Swaps at the interface of an 81-residue minibinder against a Uma2 family endonuclease

The site considered here, on a Uma2 family endonuclease from Oscillospiraceae, poses a mixed chemical problem. One helix and several strands of the target offer a greasy surface of leucine and phenylalanine, but charged residues of both signs sit around and between those patches. A binder has to cover the grease while placing the right charge, or none, beside each charged neighbour. Both the structures and the effects on binding described below are a prediction model's reasonable guesses; nothing was measured, and whether any of these designs binds is unknown.

Target sequence: MAAPISGSCERIEGERVCLDVPTTSHQLVLAELIRQLTNFLEGKPCRAIPAPFEVCLFEKNTVVQPDITVICDKSKLNERGCKGAPEMVVEIISPGSLRHDRLVKFNLYQRAGVRELWLVDLASSSIEVFLLKDGLLLLHEVYTSKDTAKVNSLEGCYIEVNKVFM

Starting binder sequence: NLGGLSIKELAKLAVKASKEGDEERFREVLRALGYAVENVEDVKEMISYMKKFGMPDETSVEAVIEVSRLVVKFRKEARAQ

Predicted starting complex, target first:
Amino acid sequence: MAAPISGSCERIEGERVCLDVPTTSHQLVLAELIRQLTNFLEGKPCRAIPAPFEVCLFEKNTVVQPDITVICDKSKLNERGCKGAPEMVVEIISPGSLRHDRLVKFNLYQRAGVRELWLVDLASSSIEVFLLKDGLLLLHEVYTSKDTAKVNSLEGCYIEVNKVFM
Amino acid sequence: NLGGLSIKELAKLAVKASKEGDEERFREVLRALGYAVENVEDVKEMISYMKKFGMPDETSVEAVIEVSRLVVKFRKEARAQ
Repeated sequence: MAAPISGSCERIEGERVCLDVPTTSHQLVLAELIRQLTNFLEGKPCRAIPAPFEVCLFEKNTVVQPDITVICDKSKLNERGCKGAPEMVVEIISPGSLRHDRLVKFNLYQRAGVRELWLVDLASSSIEVFLLKDGLLLLHEVYTSKDTAKVNSLEGCYIEVNKVFM
Repeated sequence: NLGGLSIKELAKLAVKASKEGDEERFREVLRALGYAVENVEDVKEMISYMKKFGMPDETSVEAVIEVSRLVVKFRKEARAQ
């Protein structure tokens, strides 16, 4: 029996769930988002880190691996990843993902206090930006390929969405 | 028919539609909630009422997400006029 090619697994309230190998479309979107974020962050204290990268939201019982994790408080970084809620998370949603699984993770980010959540939808080529308001992640803005998307957690950072979905 | 109903009344109807498996009605009520919700307090009221009438937490989260989407959609439509 060969080991899974994907090394990425999550732990959600103690239950291990291993992730599928991402598609080419997923990886191209990820690469372009990271390129734009890291270009902006050159010489700045915040870091944008692509998966695989462990984020421990609730002690050792819940460890997720967001597609992109943005961390500005370096005290949250350790040898194993991020301890506690990062400032921002990006999740790239493939067309085949299950609605229930997406809702579970959304609720985890909300409970952990993640202040900005980007849901990047490959099927519709859109980016939904949710901001934490009084304990609730509420949709702030929806961007499509004609837009320049504001990164609320990074002052002055804007994403050219048309390049993300090329 | 749903116009003018309060957040509380609409939340009650959403729970009823959900329990009856009436997806078309459920979406119709969520659409009306999209017009009625103006602020975070309205969303908190909506959630509180849905939970009181026994809507599962995951369905309540889904409803909030969909209402958020409708609020943003309607805001954009109003701005484009």

The binder met the target through its helices 3 and 4. On helix 3, Val40, Val43, Lys44 and Ile47 faced target residues Lys133, Asp134, Leu136 and Leu138. On helix 4, Glu58, Val61, Glu62 and Ile65 lay along the target helix carrying Arg99, His100, Leu103, Phe106 and Asn107, while Ser68, Arg69, Val72 and Lys76 ran beside strand residues Glu128, Leu139 and Glu141. Each variant below was built on the reference, meaning the best design so far, and replaced it only if predicted to bind better.

Relative to the reference, I47W + I65L was predicted to make the interaction with the target much weaker. On helix 3, Trp47 still packed against target Leu136, as Ile47 had. On helix 4, Leu65 kept Ile65's contacts with Phe106 and Phe130. The contacts therefore don't explain the drop; the bulk of tryptophan may have been hard to accommodate, but the two swaps were not separated.

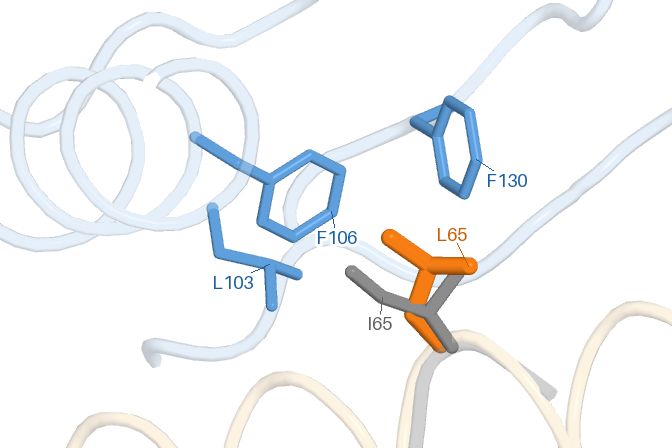
I65L in close-up, with the old side chain in gray, the new one in orange and target residues Leu103, Phe106 and Phe130 in blue. In every panel, a dashed line is a polar contact in that particular model; the discussion ignores those that don't recur across predictions.

The variant with V61P + E62S was predicted to be a far weaker hit than the reference. Val61 had packed on target Phe106 and Asn107, and Glu62 had paired with Arg99 and covered Leu103. Pro61 and Ser62 held none of these contacts, and the binder adopted a different pose. Proline disrupts helices, which probably contributed, alongside the loss of Glu62's charge.

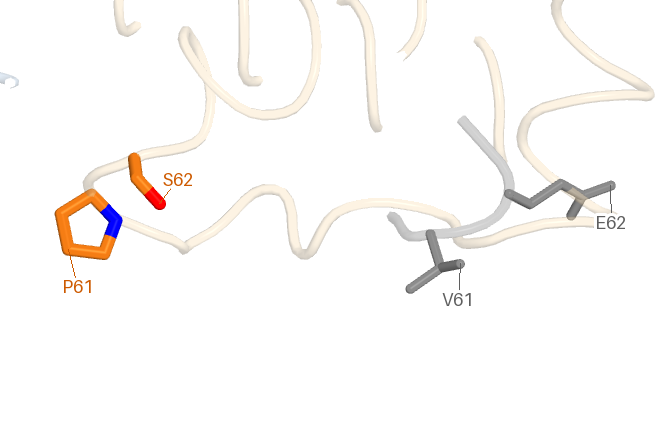
V61P + E62S, with the old binder laid onto the new pose; no target residue is close enough to be drawn.

Predicted affinity for the target following I65L + K76V, with the reference as the comparison, decreased sharply. Lys76, near the end of helix 4, had formed a salt bridge with target Glu141 and a hydrogen bond to the backbone of Val142. Valine can do neither with its side chain, a likely part of the loss. The model settled on no reliable pose, so new contacts could not be read for either residue.

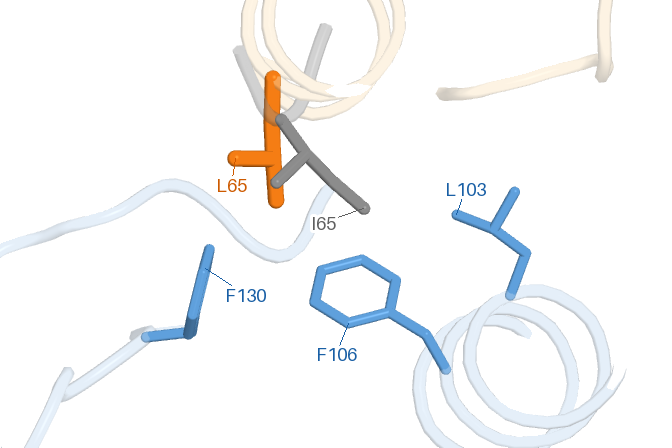
I65L laid onto the earlier design's pose, with target residues Leu103, Phe106 and Phe130.

Relative to the reference, V64I + K76L was predicted to make the interaction much weaker. Val64 had only grazed target Leu138, so the larger Ile64 had little to build on. Leu76, like valine before it, lacked the positive charge that had faced Glu141, which may explain some of the decline. Again the placement of the binder was too uncertain to interpret.

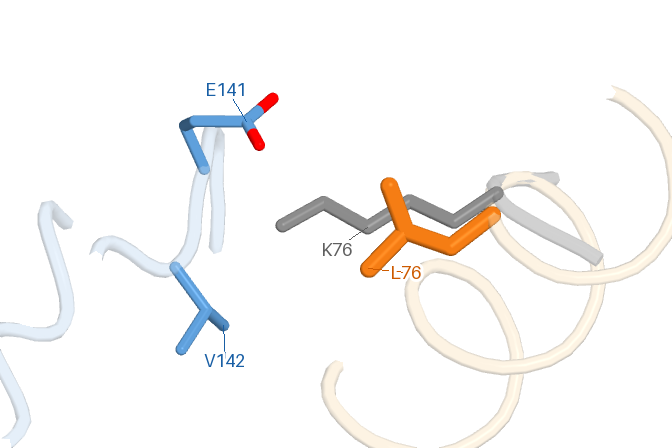
K76L laid onto the earlier design's pose, with target residues Glu141 and Val142.

The variant with V61T + R69L was predicted to be a far weaker hit than the reference. The pose shifted: Thr61 left Phe106 and Asn107 for target Leu136, and Leu69 landed on Leu103. Arg69 had packed on Glu128 and Leu139 and formed a salt bridge with Glu128. Losing that charge pairing is a plausible cause, though the more polar Thr61 could also have contributed.

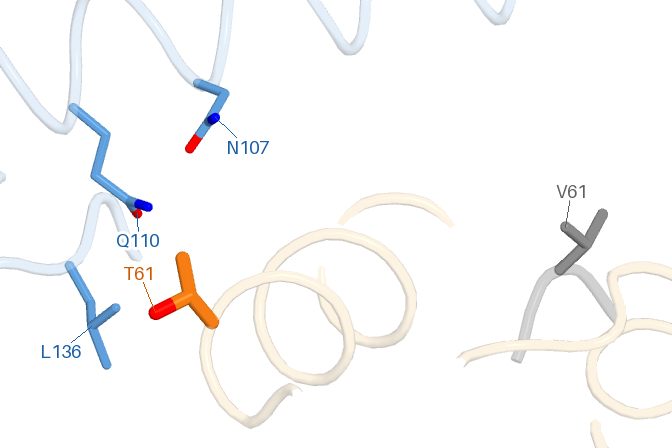
V61T, with the old binder laid onto the new pose and target residues Asn107, Gln110 and Leu136.

Predicted affinity for the target following I47L + K76R, with the reference as the comparison, decreased sharply. Both swaps were conservative: Leu47 stayed greasy opposite Leu136, and Arg76 kept the positive charge opposite Glu141. Yet the model could not place the complex dependably, so the contacts offer no explanation. Charge alone may not have been enough at position 76, where arginine is bulkier than lysine.

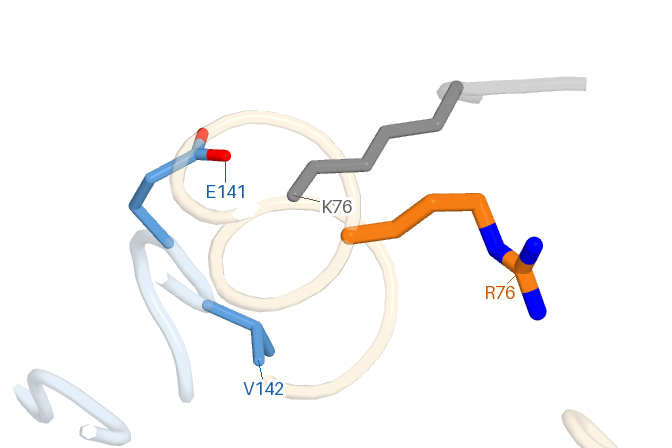
K76R laid onto the earlier design's pose, with target residues Glu141 and Val142.

Relative to the reference, R69D was predicted to make the interaction much weaker. This swap stood alone, so the effect belongs to it. Arg69 had paired with target Glu128 and lain against Leu139; Asp69 put a negative charge where a positive one had been. Repulsion from Glu128 is the likely reason, although no trustworthy pose emerged to show it.

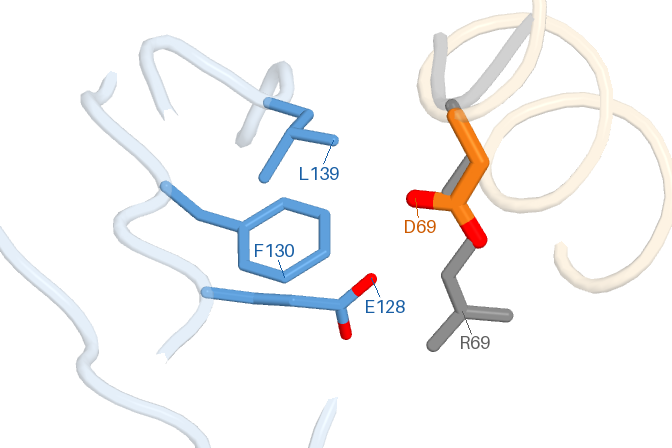
R69D laid onto the earlier design's pose, with target residues Glu128, Phe130 and Leu139.

The variant with E62Q + I65L was predicted to be a weaker hit than the reference. Gln62 still covered target Leu103 but lost the salt bridge with Arg99, as expected for a side chain without charge. Leu65 kept its contacts with Phe106 and Phe130, while Ser68 came away from Leu139. The lost charge pairing may account for part of the drop, but I65L cannot be excluded.

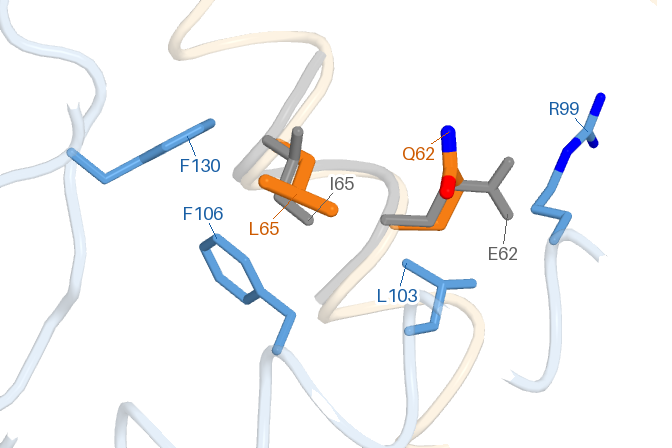
I65L + E62Q, with target residues Arg99, Leu103, Phe106 and Phe130.

Predicted affinity for the target following V43S + K44S, with the reference as the comparison, decreased sharply. Val43 had packed on target Leu136, and Lys44 had formed a salt bridge with Asp134. The two serines made only fleeting contact with the leucines nearby. Small, polar and uncharged, serine probably replaced neither the greasy cover nor the charge; which loss mattered more is unresolved.

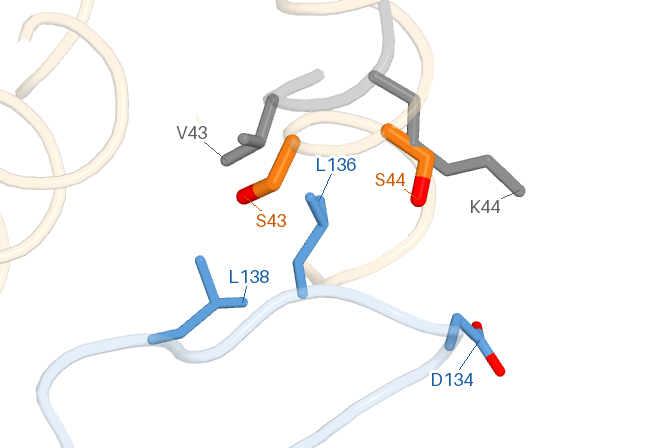
V43S + K44S, with target residues Asp134, Leu136 and Leu138.

Relative to the reference, V40R was predicted to make the interaction much weaker. This was another lone swap, and on contacts alone it looked favourable: Arg40 still packed on target Lys133 and Leu138 and added a salt bridge with Asp134. A polar, charged group may have suited this partly greasy spot poorly, and its charge matched that of Lys133.

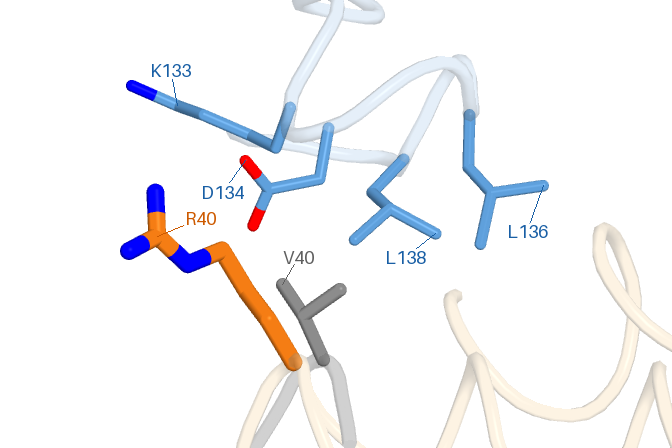
V40R, with target residues Lys133, Asp134, Leu136 and Leu138.

The variant with S6T + Y35K was predicted to be a stronger hit than the reference, and both swaps were carried forward. Residue 6 sits in a loop and residue 35 on helix 2. Neither touched the target before or after, so the contacts do not explain the gain, nor do they show which swap supplied it.

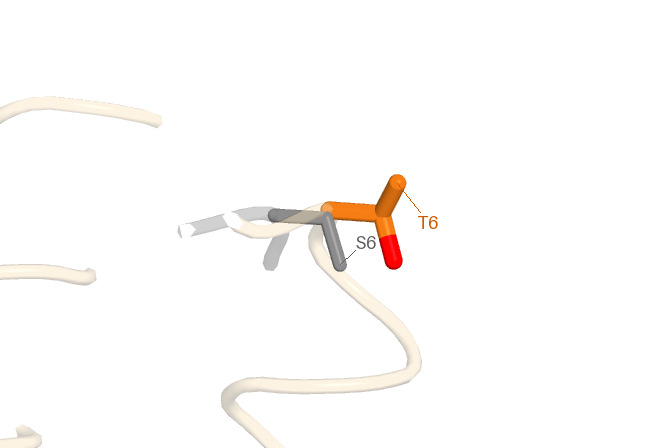
S6T, with no target residue close enough to be drawn.

Predicted affinity for the target following F53Y, with the reference as the comparison, was maintained. Residue 53 lies on helix 3, away from the target, and neither Phe53 nor Tyr53 made a steady contact with it. Adding a hydroxyl there probably left the interface undisturbed. The reference stayed unchanged, with Phe53.

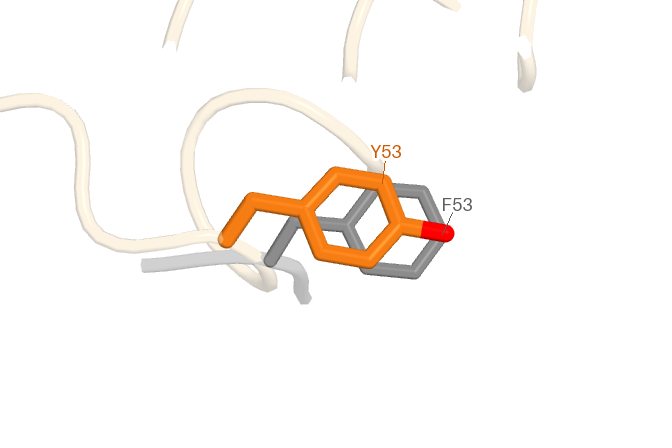
F53Y, with no target residue close enough to be drawn.

Relative to the reference, E62Y was predicted to make the interaction stronger, and this lone swap was carried forward. Glu62 had paired with target Arg99 and packed on Leu103. Tyr62 gave up the salt bridge but packed on both residues. Its large aromatic ring probably offered broader cover for Leu103 and for the side chain of Arg99.

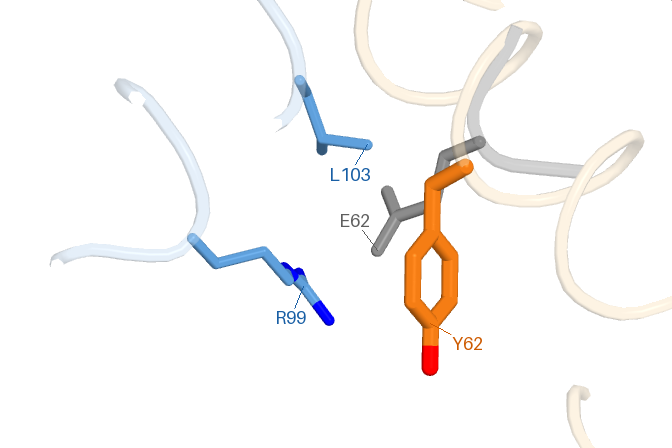
E62Y, with target residues Arg99 and Leu103.

The variant with V43Y + V61L was predicted to be a stronger hit than the reference, and both swaps were carried forward. Tyr43 moved its packing from target Leu136 to Leu138, while Val40 lost its own contact with Leu138. Val61 had touched only Asn107 in this reference; Leu61 reached Leu103, Phe106 and Asn107. Larger greasy surfaces plausibly helped, but the swaps' shares are unknown.

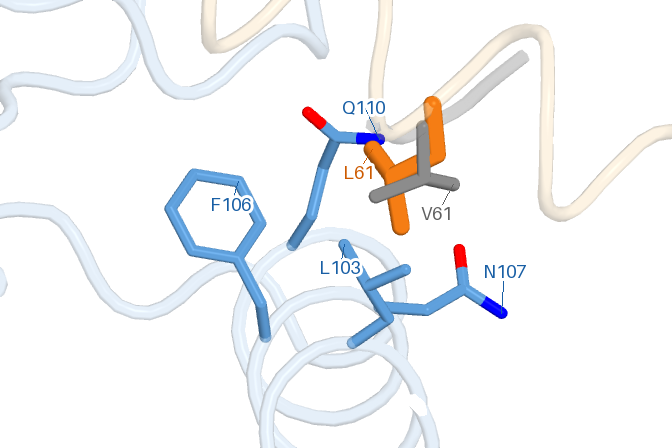
V61L, with target residues Leu103, Phe106, Asn107 and Gln110.

Predicted affinity for the target following V40N + L61I, with the reference as the comparison, decreased sharply. Asn40 kept its packing on target Lys133 and gained a hydrogen bond to Asp134, but Lys44 lost its salt bridge with that same aspartate. Ile61 held Phe106 and Asn107 while letting go of Leu103. The lost charge pairing and reduced greasy cover may both have counted.

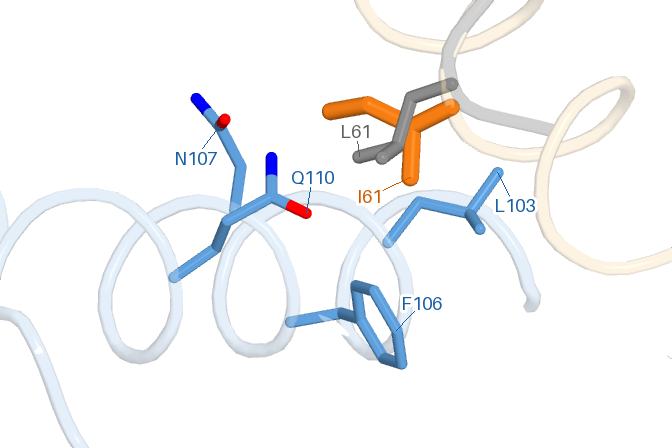
L61I, with target residues Leu103, Phe106, Asn107 and Gln110.

Relative to the reference, I47L + V72F was predicted to make the interaction neither stronger nor weaker. Leu47 still packed on target Leu136. Phe72 spread from Leu139 onto His140, Glu141 and Val142, but Lys76 lost both its contacts, with Glu141 and the Val142 backbone, and Ser68 left Leu139. Gains and losses probably offset each other. The reference was kept.

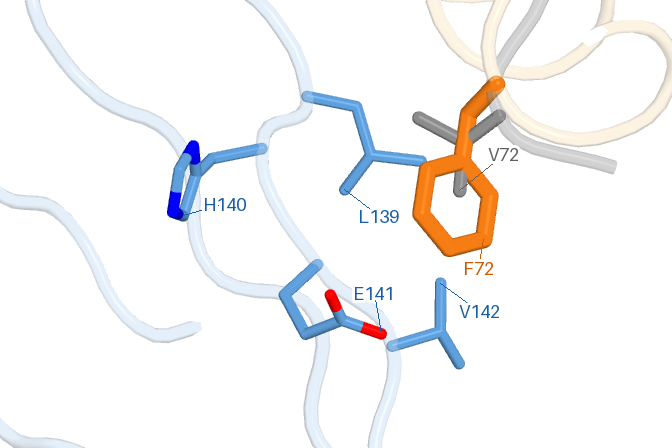
V72F, with target residues Leu139, His140, Glu141 and Val142.

The best design overall therefore carried S6T + Y35K + V43Y + V61L + E62Y, and was predicted to bind far better than the starting design.

Final binder sequence: NLGGLTIKELAKLAVKASKEGDEERFREVLRALGKAVENVEDYKEMISYMKKFGMPDETSLYAVIEVSRLVVKFRKEARAQ

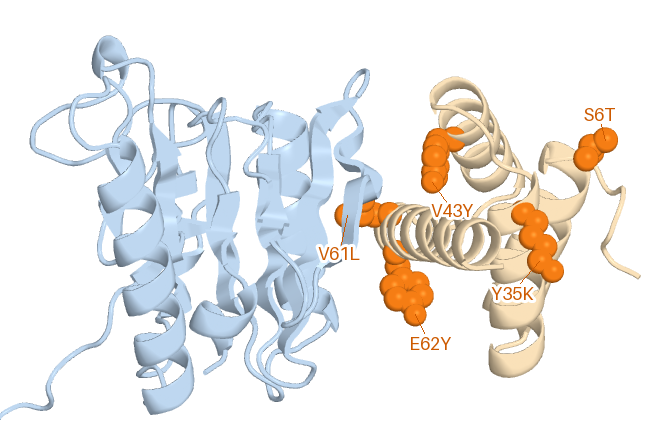
The whole final complex, with the target in pale blue, the binder in pale orange and the side chains that differ from the start as orange spheres.

What the predictions favor for this target is a two-helix face that is greasy in the middle and carefully charged at its edges. Along the target helix, position 61 favored leucine, over Leu103, Phe106 and Asn107, and position 62 favored tyrosine, over Arg99 and Leu103; the case for Tyr62 is the firmer, since it was tested alone. Proline at 61 is best avoided within the helix. Isoleucine is the safer choice at 65, as every variant with leucine there did worse, though always alongside another swap.

On helix 3, position 40 favored valine over arginine, and probably over asparagine, even though both polar residues gained a contact with Asp134. Tyrosine at 43 came with a gain, and a positive charge at 44 suits Asp134. Position 47 needs a greasy side chain against Leu136; leucine appeared tolerable, while tryptophan is doubtful. Glu41 sits near Asp134 with the same charge, a possible weak point that was never tested.

At the strand end, position 69 calls for arginine opposite Glu128, and a negative charge there should be avoided. Lysine is the best-supported choice at 76, although its contacts were lost without net cost when Phe72 arrived. Finally, S6T + Y35K is a reminder that a predicted gain can come from residues that never touch the target.